Student: Which surface of the target, a bacterial acyl-CoA thioester hydrolase, does this minibinder cover?

Target: MSERTRPGRADFRHFLEIPTRWGDNDAYAHVNNVVYYSFFDTVVSRFLLASGAIDLRTSTVIGVVVETGCRYLAPISFPDLVTAGLRVSRVGNTSIRYEIGIFRNSEEEASAEGHFVHVYVDRETQTRPTPLPQALRDAVSPLLVAP

Starting binder: GRETFDSLFAELSAEAAAEGGRIRKFTLDGRRYILVVYRGRNEYIADFYSFDEDAPFRYALRLFISEADFDFDFSDNSPARRIARKKLRRAHRS

Modelled complex:
Amino acid sequence: MSERTRPGRADFRHFLEIPTRWGDNDAYAHVNNVVYYSFFDTVVSRFLLASGAIDLRTSTVIGVVVETGCRYLAPISFPDLVTAGLRVSRVGNTSIRYEIGIFRNSEEEASAEGHFVHVYVDRETQTRPTPLPQALRDAVSPLLVAP
Amino acid sequence: GRETFDSLFAELSAEAAAEGGRIRKFTLDGRRYILVVYRGRNEYIADFYSFDEDAPFRYALRLFISEADFDFDFSDNSPARRIARKKLRRAHRS
Repeated sequence: MSERTRPGRADFRHFLEIPTRWGDNDAYAHVNNVVYYSFFDTVVSRFLLASGAIDLRTSTVIGVVVETGCRYLAPISFPDLVTAGLRVSRVGNTSIRYEIGIFRNSEEEASAEGHFVHVYVDRETQTRPTPLPQALRDAVSPLLVAP
Repeated sequence: GRETFDSLFAELSAEAAAEGGRIRKFTLDGRRYILVVYRGRNEYIADFYSFDEDAPFRYALRLFISEADFDFDFSDNSPARRIARKKLRRAHRS
């Protein structure tokens, strides 16, 4: 029914600028494919920390990545500026699916589109899924978009 | 810049070598993938790259597979293959 389109900046609810680094480029002079996952983790982690939903020292529930994916739509290279746009497409009992648009410099259309699934687990064991704390649900609620 | 499956394989081979990964070509449910596997702390990290030669992009799905479930060959009826099939089918639904 609906056609899939490349995301634009208007499709996202929160943004973080991430300067690329010389070492991000691979032997083909483009940002290495695996570096994109660090962009995803960075925008999610910094959002959660800034919101207070997660505190690295004191939180007893933490997010672990169980799935991530990326569509590489156009290359990015040092010294490009990355802007990571963040939204949430699903909030489950123990999990959150984050979606990220990666925008190069001032471009309106994303150069990459990714997702990042966190399952929230007890910090000590890091294996048993745990219901999302209310503070976490509240923090991500403004990022939630319709499927 | 148009990519082909072979040019993507060459690029990912260089990346895997630089990052300590193992790489192979892989077919599942009629689709060709390039699989790159890294060893994580308590699991294997399996990156499945697919490429639509008629479209201007590549797609990758990263899965985290436990030591007990992992099988680099993703043999028929292995837990690793069942996990990959479920996740990749979901990723390709539109």

Tutor: Mainly the target strand from V65 to Y72, plus nearby N33 and Y37. The binder's fourth strand lies alongside, joined by backbone hydrogen bonds. All structures and binding effects here are computed, not measured.

Student: What does E11R+R62A do to the binder?

Tutor: It brings a large predicted loss, with no reliable placement on the target. E11 sat near the target's like-charged D26, while R62 rested against target Y37 and T68. Removing that long side chain may matter, but neither edit is isolated.

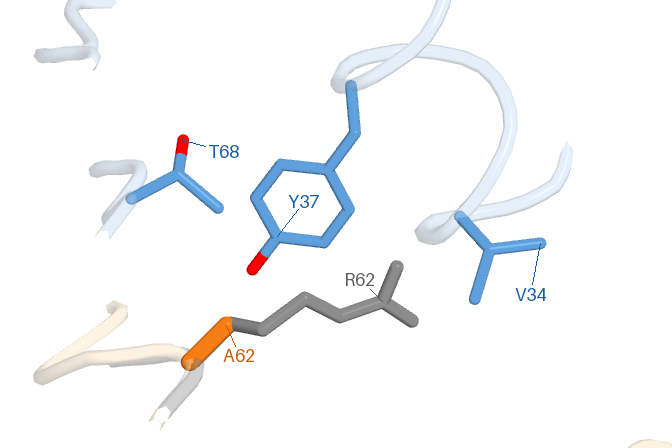
R62A laid onto the earlier pose near target V34, Y37 and T68, with old side chains gray, new ones orange and target residues blue. Only one of the repeated predictions is pictured each time, with dashes for its possible hydrogen bonds; the text goes by what most predictions agree on, which may be fewer bonds.

Student: And R58P+A60S?

Tutor: That is a predicted gain. Proline gives up a hydrogen bond to target N33 but keeps the backbone bond to target Y72. Serine's small hydroxyl adds hydrogen bonds to target Y37 and Y72, plausibly anchoring the strand. This candidate becomes the parent sequence.

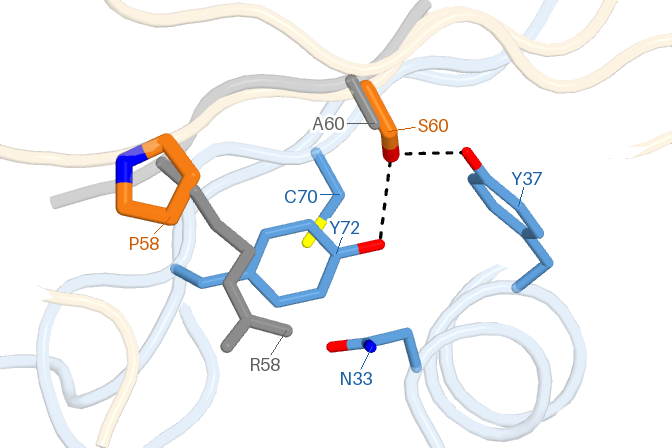
R58P and A60S with target N33, Y37, C70 and Y72.

Student: How does A91M fare?

Tutor: It is predicted to be helpful and is carried forward. Alanine in the second helix only grazed target R71. Methionine lies against it, with a backbone hydrogen bond too, so the longer side chain probably fills spare room.

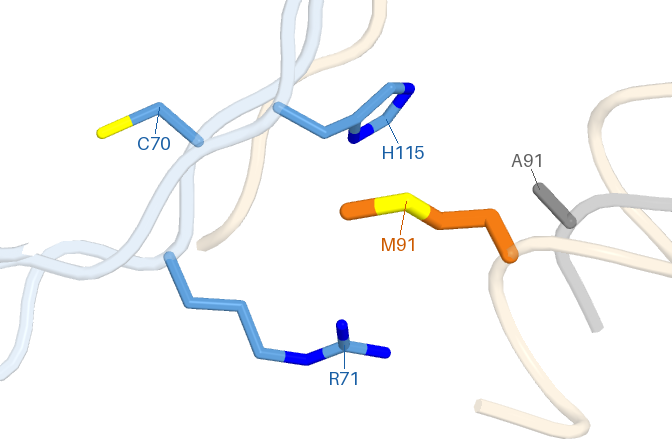
A91M with target C70, R71 and H115.

Student: What about Y38R+F57E?

Tutor: The pair is predicted to be harmful. Binder position 38 has no lasting target contact either way. F57 leaned on target L73, whereas E57 hydrogen-bonds to the backbone of target G23 in a different pose. Either edit could cause the move, and the parent sequence stays.

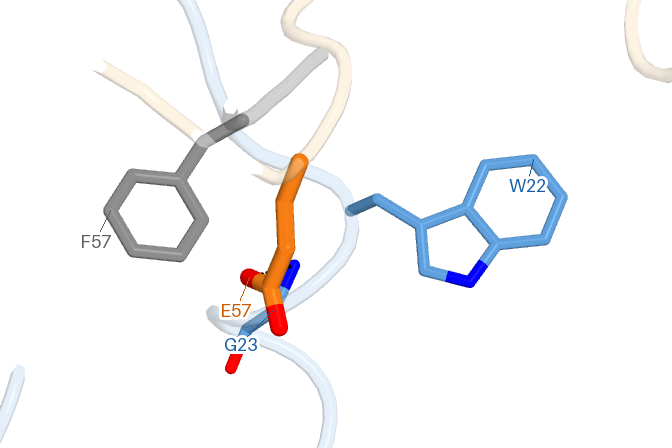
F57E near target W22 and G23, with the old binder laid onto the new pose.

Student: What comes of G21A+E43R+K87R+R93Y?

Tutor: A predicted gain, and all four edits are kept. R43 newly hydrogen-bonds to the backbone of target V65. R87 retains lysine's salt bridge to target E67 and also rests against it, while binder F64 gains a backbone bond to target V66. Positions 21 and 93 make no lasting contact. The new arginines are plausible contributors, though neither is tested alone.

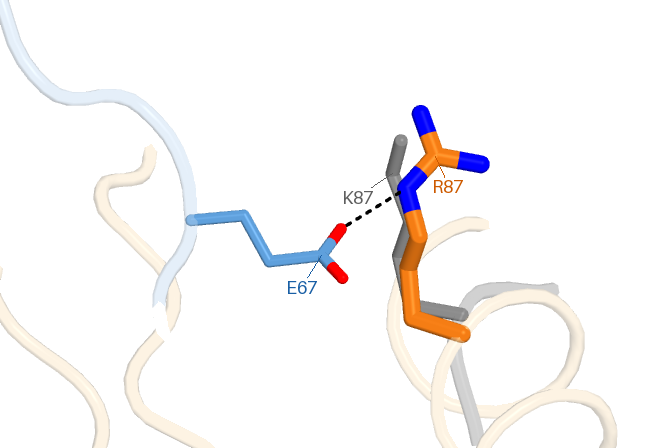
K87R with target E67.

Student: What about D54F on its own?

Tutor: It gives a predicted loss. Neither residue at this loop position consistently touches the target, so the contacts offer no explanation.

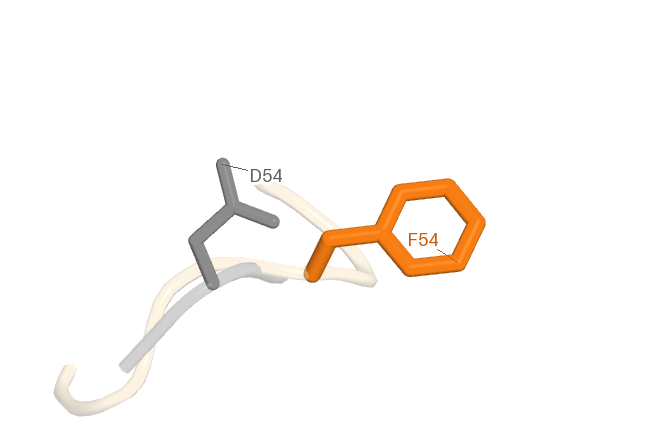
D54F with the old binder laid onto the new pose and no target residue close enough to draw.

Student: And A55I+Y59W?

Tutor: These are predicted to be harmful. Isoleucine reaches target R4, and tryptophan lies against target R71 as tyrosine did, but binder M91 loses touch with target C70. The larger ring may disturb that neighbourhood, although the isoleucine could also be responsible.

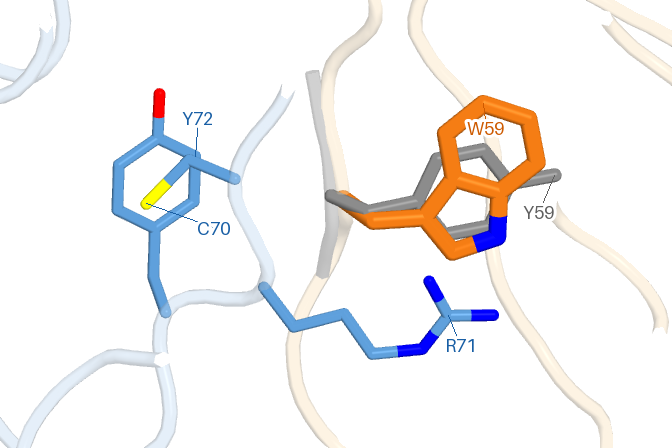
Y59W with target C70, R71 and Y72.

Student: How does L63M+F64L compare?

Tutor: The result is a predicted loss. Position 63 leaves target E67 and only brushes V66. L64 keeps its hold on target V66 but lacks phenylalanine's reach to V65, and binder R43 loses its bond there. This end of the strand seems less well seated.

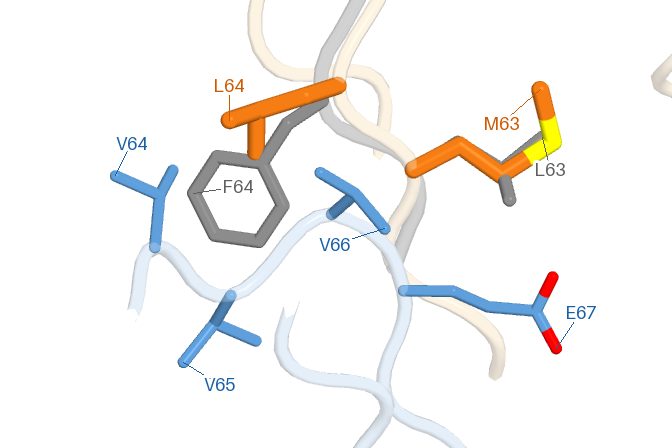
L63M and F64L with target V64, V65, V66 and E67.

Student: What happens with A55W+S60M+R62Y+F64W?

Tutor: A large predicted loss follows, and the binder has no dependable pose. Methionine cannot reproduce serine's hydroxyl bonds to target Y37 and Y72, and R62 and F64 both acquire bulkier rings. Crowding along the paired strands is a reasonable guess, but no single edit can be blamed.

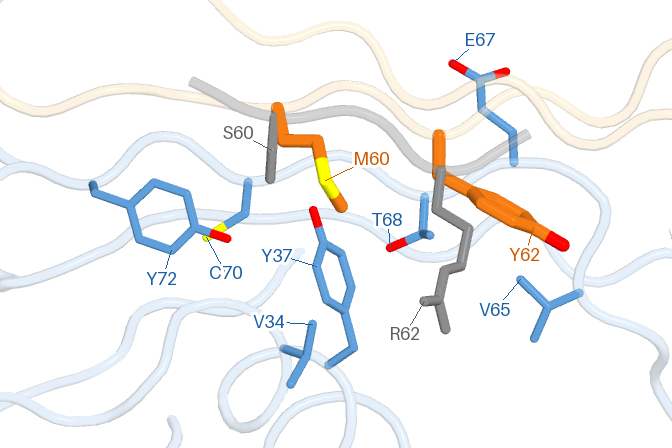
S60M and R62Y with target V34, Y37, V65, E67, T68, C70 and Y72.

Student: And F57E+P58V+M91A+S94R?

Tutor: Together they are predicted to be harmful. E57 forms a salt bridge with target R4, and V58 keeps the backbone bond to target Y72. However, A91 abandons methionine's contacts with target G69, C70 and R71, and R94 loses serine's hydrogen bonds to target R4 and R71. That fits methionine's earlier benefit.

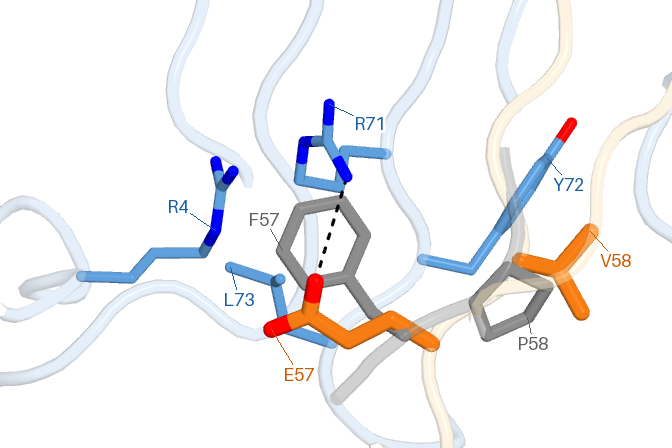
F57E and P58V with target R4, R71, Y72 and L73.

Student: What does L61Y+R62N+L63H+S94Y do?

Tutor: It produces a large predicted loss, leaving the placement uncertain. Both leucines flanked target E67, R62 lay against target Y37 and T68, and S94 supplied hydrogen bonds. Rewriting the middle of the pairing strand probably undermines the fit.

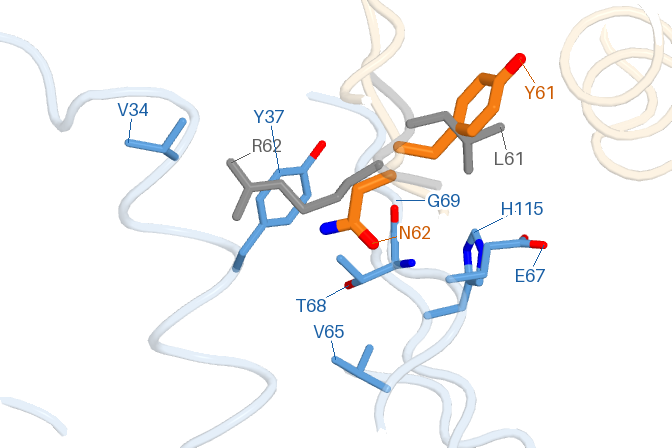
L61Y and R62N laid onto the earlier pose near target V34, Y37, V65, E67, T68, G69 and H115.

Student: How about F57R+L61A?

Tutor: That is a predicted loss. R57 still meets target L73 but brings positive charge near target R6, and alanine gives up leucine's contact with target E67. The pose shifts, and binder F64 loses its backbone bond to target V66. Repulsion and reduced packing could both contribute.

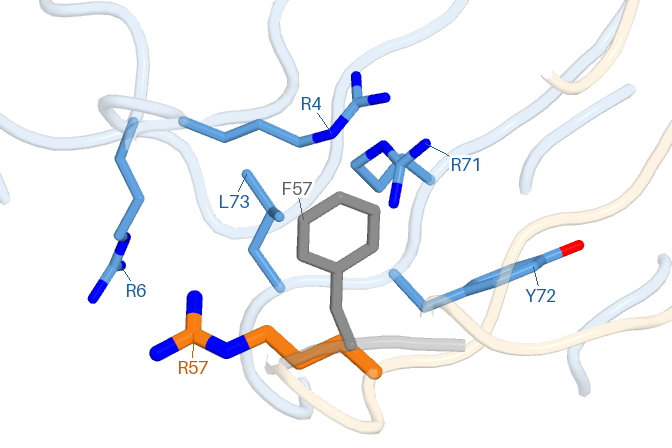
F57R with target R4, R6, R71, Y72 and L73.

Student: And D54V+L61N?

Tutor: The predicted loss is large, with no trustworthy pose. Asparagine is polar and generally suits strands less than leucine, which lay against target E67. Still, replacing D54 was already unfavorable alone, so it may share the blame.

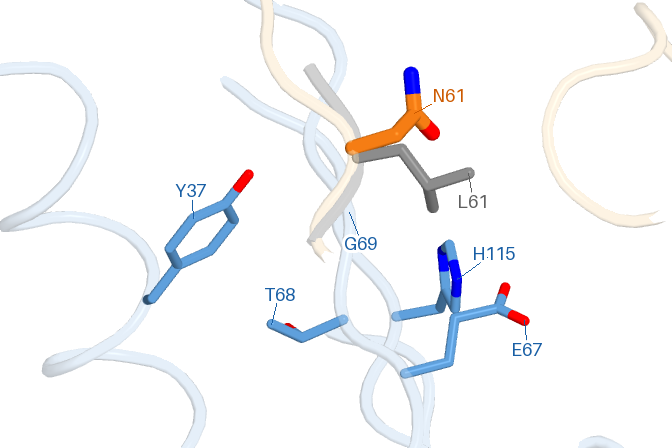
L61N laid onto the earlier pose near target Y37, E67, T68, G69 and H115.

Student: What about L61E+M91P?

Tutor: It is predicted to be very harmful, and no convincing complex emerges. Glutamate would put negative charge beside target E67. Proline removes methionine's contacts around target R71 and tends to break helices. Either could be enough.

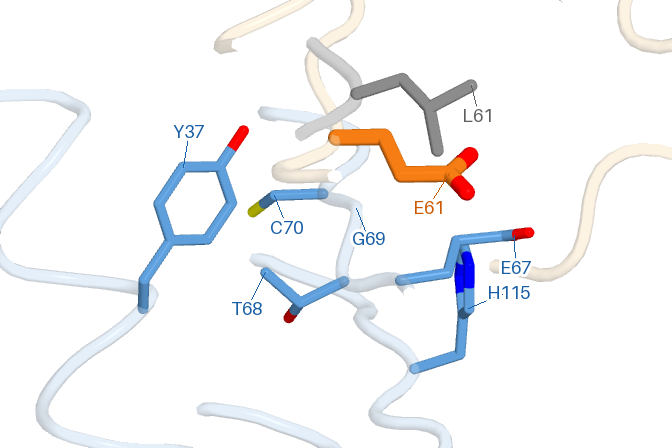
L61E laid onto the earlier pose near target Y37, E67, T68, G69, C70 and H115.

Student: How does L63F do?

Tutor: It comes out as a predicted loss. Phenylalanine still touches target E67, but binder R43 loses its hydrogen bond to target V65, as in the candidate containing L63M. Leucine's shape may seat this region better.

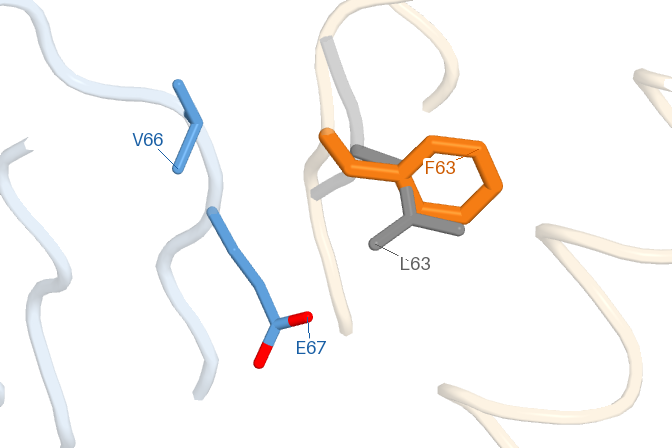
L63F with target V66 and E67.

Student: And Y49E+F57E?

Tutor: This gives a predicted gain and becomes the parent sequence. Position 49 only skims target N33 before and after. E57 keeps contact with target L73 and trades phenylalanine's packing against target R4 and R71 for a salt bridge to R4. An acid suits that arginine-rich patch, but F57E also appeared in two losing candidates and is never isolated, so the credit belongs to the pair.

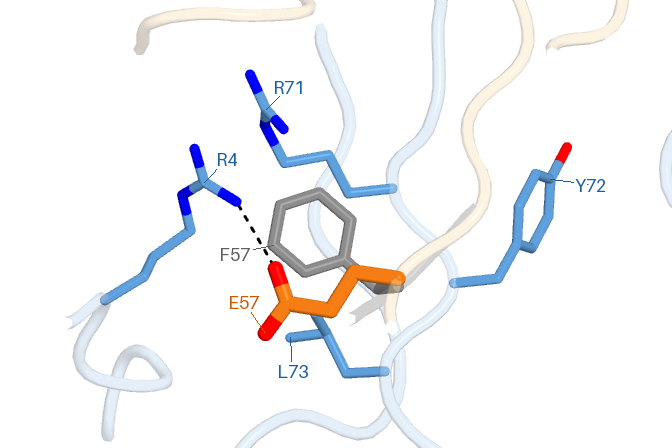
F57E with target R4, R71, Y72 and L73.

Student: Which design is best overall?

Tutor: That last candidate, a large predicted gain over the start, with a confidently modelled interface. It carries G21A+E43R+Y49E+F57E+R58P+A60S+K87R+A91M+R93Y.

Final binder: GRETFDSLFAELSAEAAAEGARIRKFTLDGRRYILVVYRGRNRYIADFESFDEDAPEPYSLRLFISEADFDFDFSDNSPARRIARKRLRRMHYS

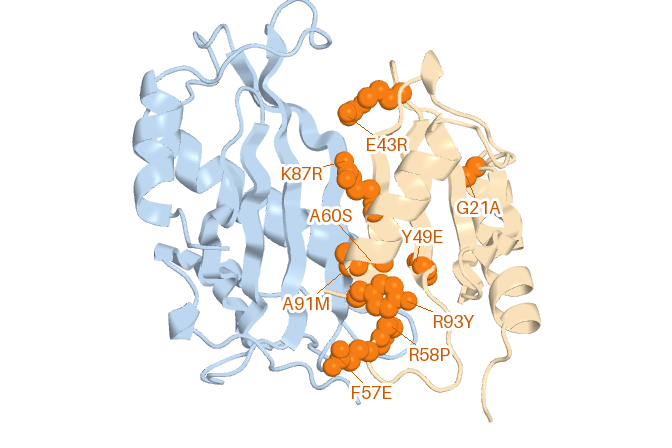
The final complex, with the target pale blue, the binder pale orange and side chains that differ from the start as orange spheres.

Student: So what does this target want from a binder?

Tutor: The predictions favor a strand whose backbone, at binder positions 58, 60, 62 and 64, pairs with target Y72, C70, T68 and V66. Along it they favor a small hydroxyl at 60 for target Y37 and Y72, leucines at 61 and 63 beside target E67, and retaining Y59, R62 and F64. Around it, they favor methionine at 91 against target R71, serine at 94, arginines at 43 and 87 for the target's V65 backbone and E67, and, tentatively, an acid at 57 facing target R4.

They disfavor polar or very differently sized residues at 61, extra bulk along the strand, positive charge at 57, alanine or proline at 91, and replacing D54. Most of these preferences come from combined edits, so the clearest evidence is for M91, for L63 over phenylalanine and, though unexplained, for D54 over phenylalanine.